Tuning a helical minibinder against a lipocalin-like protein

The target is a lipocalin-like domain-containing protein from Mucilaginibacter. The binding site spans several beta strands and their loops, a surface rich in tyrosines. All structures and outcomes here come from computation, not laboratory measurement.

Target sequence: MKNPLVYFLLFLLLLVYGCSGNKSNNPNPTALAPVGTFNGHFEVIHHRSVSIDSASANITLEMQAATGYKITGDTATVHEGSYGGFIVYQANNTIYFQDHDTYLAAGAAAKVHLNGLYSYSYDGTTLQIGYHSYLDTLVLKYNLKKVN

Starting binder sequence: FIEKLMEFFEDFVEEVKKEIEEEAADEGDEEDKEEKRERNEELIREVDNMQDLLKFLAKSADDNDDQSSEEVEQLIIILVEIFKRFQRYKARNQ

Folding the sequences together gives this model.
Amino acid sequence: MKNPLVYFLLFLLLLVYGCSGNKSNNPNPTALAPVGTFNGHFEVIHHRSVSIDSASANITLEMQAATGYKITGDTATVHEGSYGGFIVYQANNTIYFQDHDTYLAAGAAAKVHLNGLYSYSYDGTTLQIGYHSYLDTLVLKYNLKKVN
Amino acid sequence: FIEKLMEFFEDFVEEVKKEIEEEAADEGDEEDKEEKRERNEELIREVDNMQDLLKFLAKSADDNDDQSSEEVEQLIIILVEIFKRFQRYKARNQ
């Protein structure tokens, strides 16, 4: 039960947010970020105590600075059709994906959501996105190529 | 001000990590431990998210230019969003 400090900090954060949260006037780290439509292979790898289990799907990732991201393609069993906003931290070679669905509130689903912070590499053609859990029990890999 | 906010989130993350690690170290056969790890995958992902974003915030807070100020505000907003998701996790586990 750690609620009193949380309320105080949230109040202070609202003051900071209200001051300057409405606009970003500073252009263009995103001009060097991955933007476009990417198609390729997604893999989820679970490192269990006695086995390594993996599953994969071919997916399409659309990324547009003004409208966000969307996953389509093979979303029947392995990867969810996630969509929402994203933020690129180019100095750190990472992307933060903000899934529109509050996945955690909806309970544990079998399908992977593209949500949260991922490392990436992008050379203008090949986009690789990755995540390794700190306990090394979950690995997510996207190996995608730009499609026009 | 930002230093105290970072300290709060850092303490919070360490507390959550301790809870996850204590659950993983519980007595029980290996199958039960693995099921608990699976159920905690989203918590583990959020721990990773918050830890990495706190590192970004610390670096951006040391810089004194206009782009660093905008990044600091953005990072704080995201950290608050992640913290809210942790609150929802706790409500579900009750």

The binder has 94 residues in three helices. Helix 2 runs across the site from target Arg48 to target Tyr89, with helices 1 and 3 adding contacts. Each mutant is built on and compared with the template, the best design so far.

1. E21K reverses a helix 1 charge that grazes target Tyr134, and F83W enlarges a helix 3 residue with no lasting target contact. Computed binding goes down sharply. The mutant cannot be placed reliably on the target, so contacts offer no explanation.

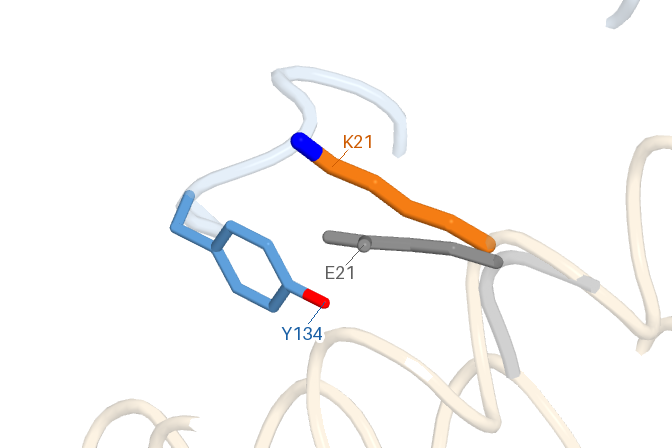
E21K is shown near target Tyr134, with the old side chain gray, the new one orange and the target blue. In every panel, a dashed line is a polar contact in that particular model; the text goes by what most predictions agree on, which may be fewer bonds.

2. L53Y and F56Y alter helix 2, where Leu53 rests against target Tyr96 and Leu117, and Phe56 against target Tyr89, Asn92, Thr94 and Leu117. The calculation strongly disfavors the pair and finds no dependable binding mode. Two larger, more polar side chains may overcrowd this patch.

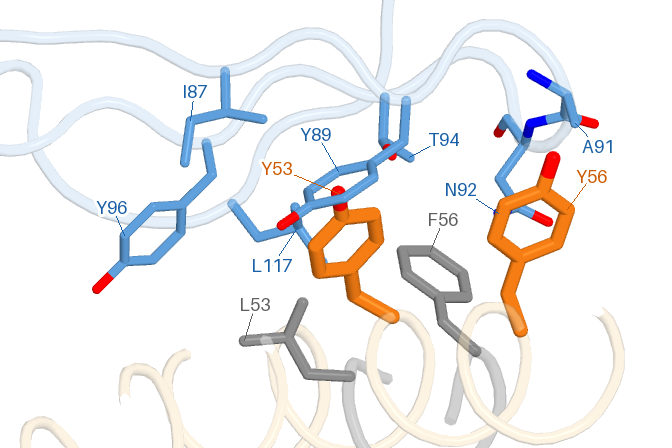
L53Y and F56Y are overlaid on the template's pose, near target Tyr89, Tyr96 and Leu117.

3. D52P replaces an aspartate touching target Leu117, while L53Y again replaces the leucine beside target Tyr96 and Leu117. The modelled interface deteriorates severely, leaving no convincing complex. Proline probably disrupts helix 2, although L53Y, shared with the previous mutant, is also suspect.

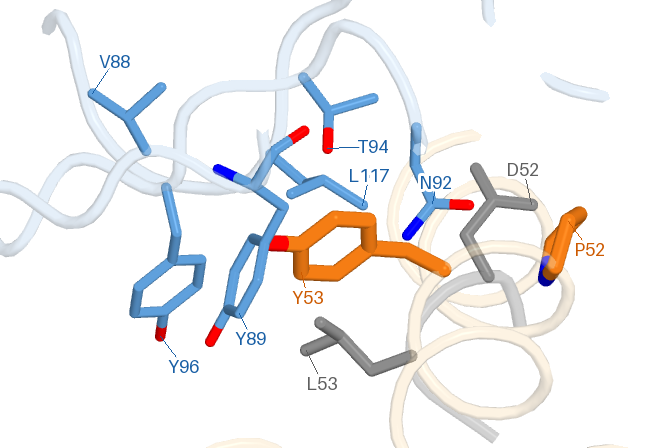
D52P and L53Y are overlaid on the template's pose, near target Thr94, Tyr96 and Leu117.

4. E21K, at the fringe of target Tyr134, now accompanies F56V, which removes the ring lying against target Tyr89, Asn92, Thr94 and Leu117. Computed binding goes up, and this mutant becomes the template. Val56 retains target Tyr89 and Asn92, while Lys21 makes no persistent contact. Binder Glu42 reaches target Ala106 and binder Lys59 reaches target Ala91, though binder Glu41 loses its hydrogen bond to target His46. A compact residue at 56 may seat the helix better. Since E21K is tolerated here, F83W looks the likelier problem in mutant 1.

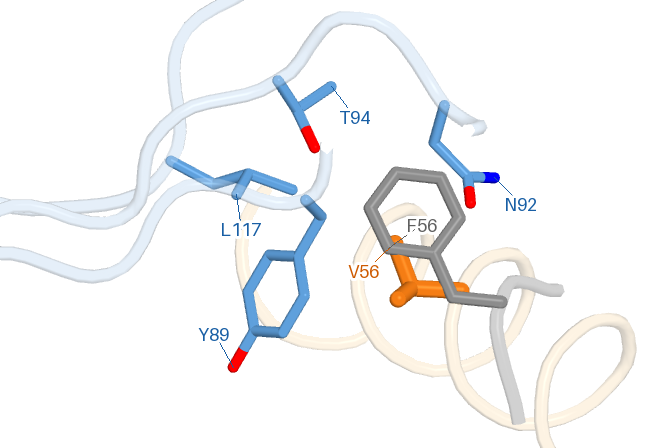
F56V is shown with target Tyr89, Asn92, Thr94 and Leu117.

5. K17M removes the charge from a helix 1 residue leaning on target Tyr134, and I76V trims a helix 3 residue without a regular target partner. Together they are predicted to diminish binding greatly. No trustworthy placement emerges, so the cause is unclear; valine might loosen the binder's own packing.

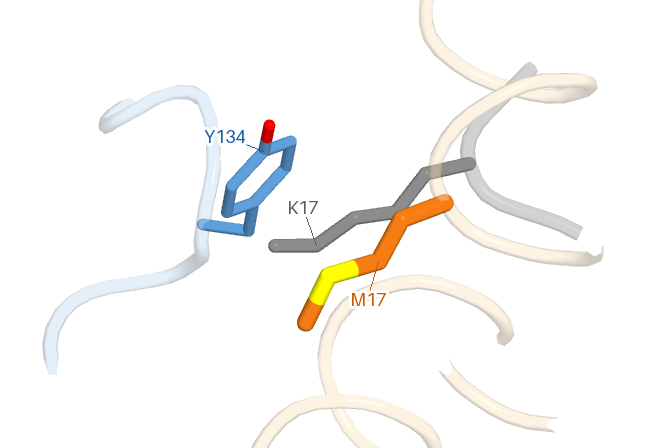
K17M is shown beside target Tyr134.

6. E30H changes a helix 2 glutamate that skims target Ser49 and Val50, and E73I changes one in helix 3 with no stable target contact. The modelled interface deteriorates badly. The binder's position becomes uncertain, which the sparse original contacts do not explain.

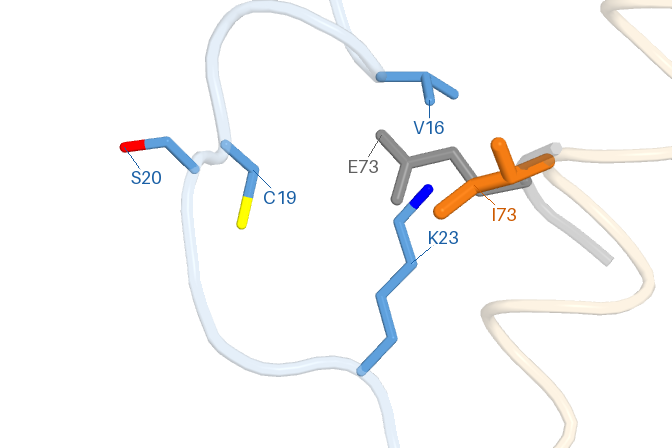
E73I is shown with target Val16, Cys19, Ser20 and Lys23.

7. F8Q replaces a helix 1 ring touching target Leu5 and Leu9, and E34M removes a helix 2 salt bridge to target Arg48. Computed binding drops steeply, with no well-defined complex. Losing either the hydrophobic contact or the charge pair could be responsible.

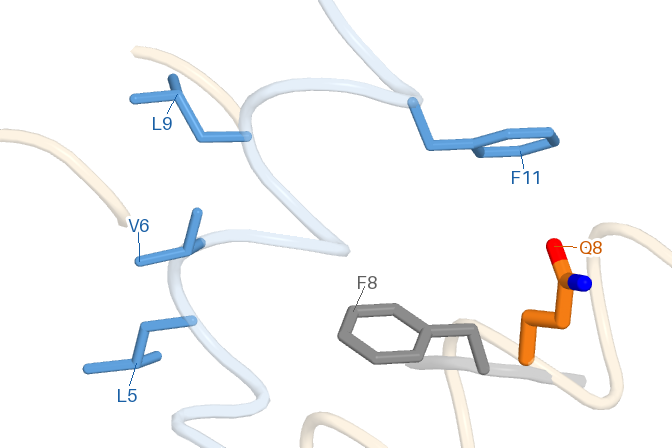
F8Q is shown with target Leu5, Val6, Leu9 and Phe11.

8. L5P changes a helix 1 leucine touching target Leu9, and E34R reverses the charge paired with target Arg48. This mutant is heavily disfavored by the calculation and has no reliable placement. Proline may distort the helix, and the two arginines would likely repel each other.

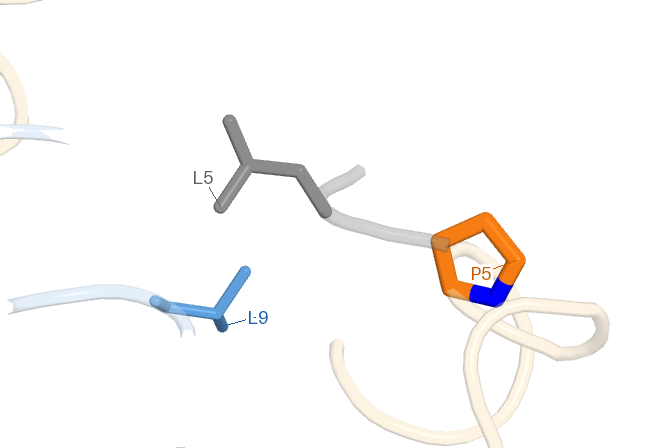
L5P is overlaid on the template's pose beside target Leu9.

9. In helix 2, E34D shortens that same partner of target Arg48, and E42Q neutralizes a glutamate touching target Ala106. The modelled interface improves, and both mutations are carried forward. Asp34 stays against target Arg48, trading the salt bridge for hydrogen bonds to the side chain and backbone of target Ser49. Gln42 only brushes target residues 104 to 106, while the binder's own Tyr89 gains contact with target Tyr103. The shorter acid may suit the loop better, though its effect is not isolated.

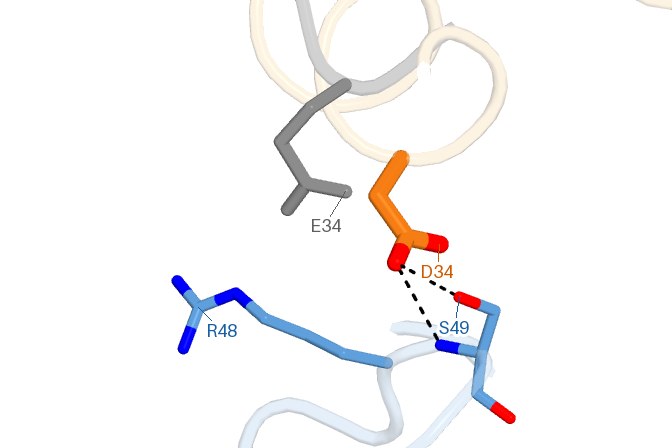
E34D is shown with target Arg48 and Ser49.

10. K17Y replaces the lysine against target Tyr134, and E38D shortens a helix 2 glutamate salt-bridged to target Arg48. The pair is predicted to boost binding and joins the template. Both contacts survive as the binder shifts. Binder Ile20 now meets target Tyr134 and binder Glu41 regains target His46, while binder Ile44 leaves target Tyr134 and Leu135. Aromatic packing, a shorter salt-bridging side chain, or both may favor this arrangement.

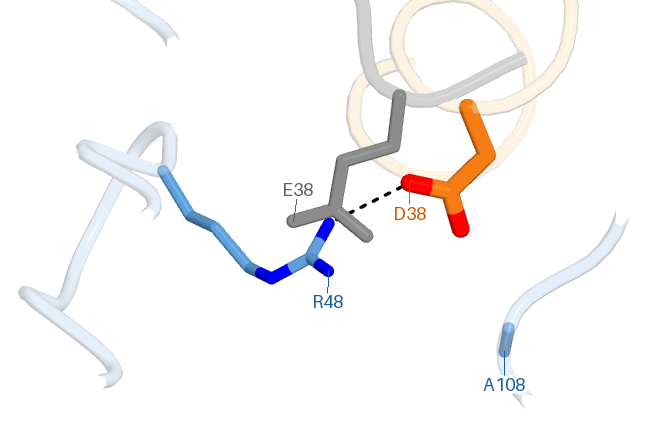
E38D is shown near target Arg48 and Ala108, with the previous binder overlaid on the new pose.

11. D34T replaces the acid engaging target Arg48 and Ser49, and D52F replaces one now only glancing off target Leu117. Computed binding goes down. Phe52 spreads over target Thr94, Leu117, Tyr118 and Ser119, but Thr34 loses hold of the loop, and binder Arg45, Asn49 and Leu53 also shed contacts. The added hydrophobic surface apparently fails to repay these losses.

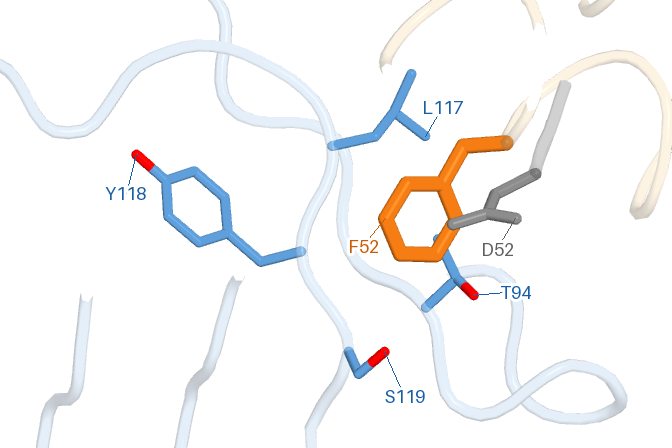
D52F is shown with target Thr94, Leu117, Tyr118 and Ser119.

12. In helix 3, L75D changes a leucine against target Tyr89, and Y89R changes the binder tyrosine that touches target Tyr103 and hydrogen-bonds to the backbone of target Leu104. The calculation disfavors this mutant. Asp75 hydrogen-bonds to target Tyr89, but Arg89 scarcely reaches target Leu104. The binder shifts, and its Leu53 leaves target Tyr96 and Leu117. Charged side chains seem to be poor substitutes for the original packing.

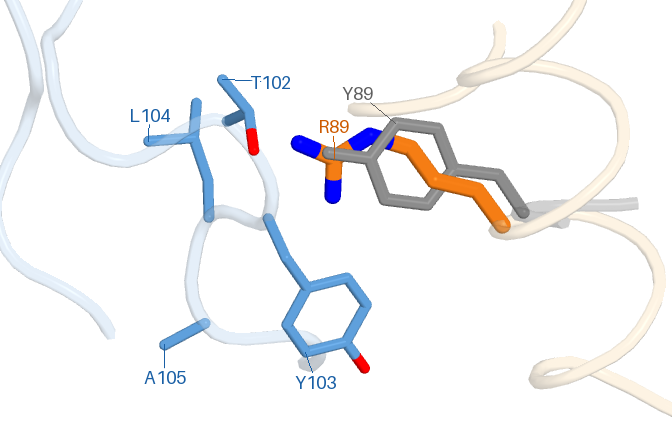
Y89R is shown with target Thr102, Tyr103, Leu104 and Ala105.

13. E73Y revisits the glutamate lacking a consistent target partner, and R88L replaces a helix 3 arginine lying against target Tyr103. The modelled interface deteriorates. Tyr73 finds no partner either, and Leu88 keeps the tyrosine contact. Binder Arg45 rearranges, and binder Leu53 loses target Tyr89. The contacts give no clear cause, though both mutations remove charges that may support the binder's helices.

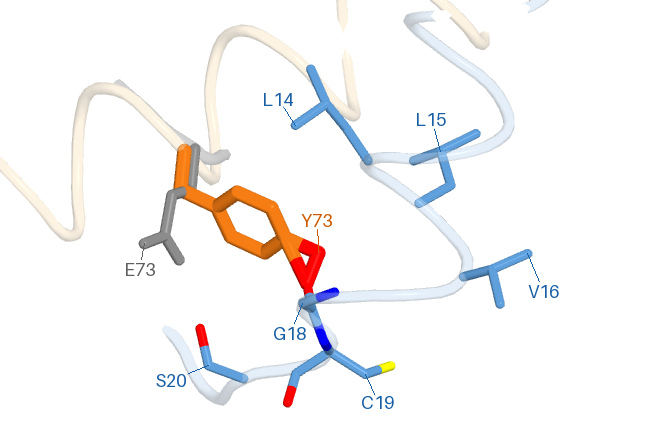
E73Y is shown near target Leu15, Val16, Cys19 and Ser20.

14. In helix 2, N49K replaces an asparagine that nestles against target Gly116 and hydrogen-bonds to the backbone of target Leu117. K59E replaces a lysine hydrogen-bonded to the backbone of target Ala91. Computed binding falls a long way, and no credible complex remains. Lysine may be too long for position 49, and glutamate cannot donate the hydrogen bond that Lys59 supplies.

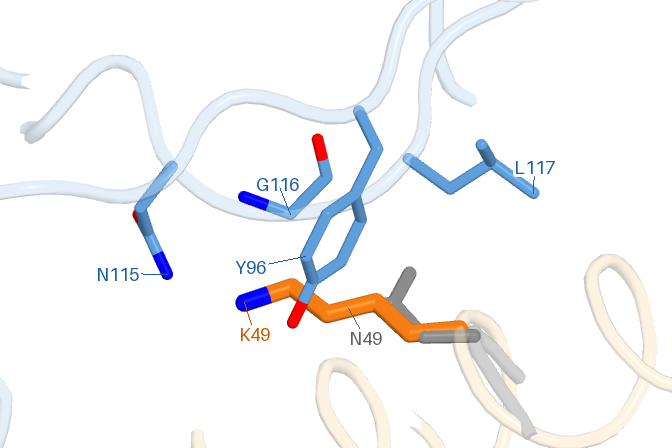
N49K is overlaid on the template's pose, near target Tyr96, Asn115, Gly116 and Leu117.

15. Q74I replaces a helix 3 glutamine that touches target Ile87 and hydrogen-bonds to target Tyr89, and R88E reverses the charge beside target Tyr103. The pair is predicted to diminish binding substantially. Ile74 hardly reaches target Ile87, and Glu88 disengages. Hydrogen bonds from binder Arg85 to target Tyr96 and binder Arg92 to target Leu104 also vanish, suggesting that much of helix 3 loosens its hold.

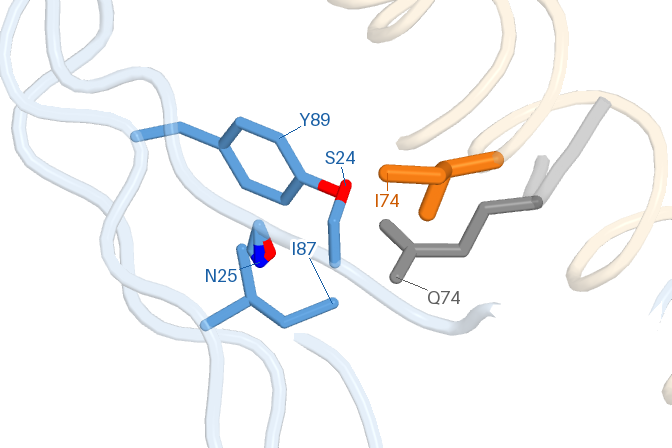
Q74I is shown with target Ser24, Asn25, Ile87 and Tyr89.

The best design is mutant 10, which carries K17Y, E21K, E34D, E38D, E42Q and F56V. Its computed binding is far better than that of the starting binder.

Final binder sequence: FIEKLMEFFEDFVEEVYKEIKEEAADEGDEEDKDEKRDRNEQLIREVDNMQDLLKVLAKSADDNDDQSSEEVEQLIIILVEIFKRFQRYKARNQ

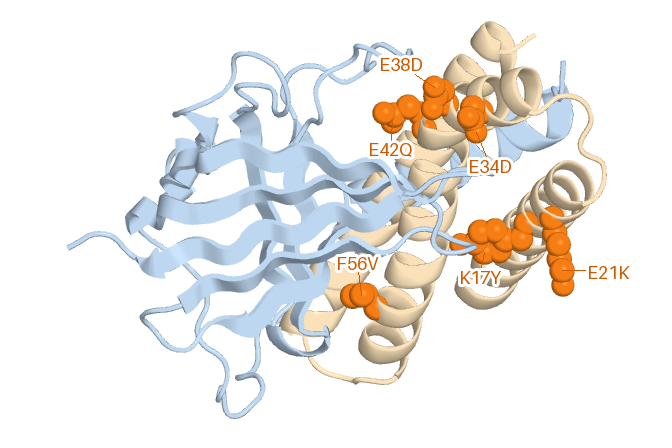
The final complex shows the target in pale blue and the binder in pale orange, with mutated side chains as orange spheres.

The predictions favor a binder with a polar center on helix 2. Arg45, Asp48 and Asn49 hydrogen-bond to the target backbone, and the first two also to target Tyr118 and Tyr131. Short acids at binder positions 34 and 38 suit the loop bearing target Arg48 and Ser49. Aliphatic Leu53, Val56, Leu75 and Ile78 cover the patch around target Tyr89 and Tyr96, while binder Tyr17 meets target Tyr134. On helix 3, the favored design keeps hydrogen-bonding Gln74 and Arg85, with binder Arg88, Tyr89 and Arg92 gathered around target Tyr103.

The calculations disfavor mutants with helical prolines, tyrosine at 53, no acid at 34, hydrophobic replacements for Glu73, or substitutions of the hydrogen-bonding residues at binder positions 49, 59, 74 and 89. Because every mutant carries two mutations, these preferences for single positions remain inferences.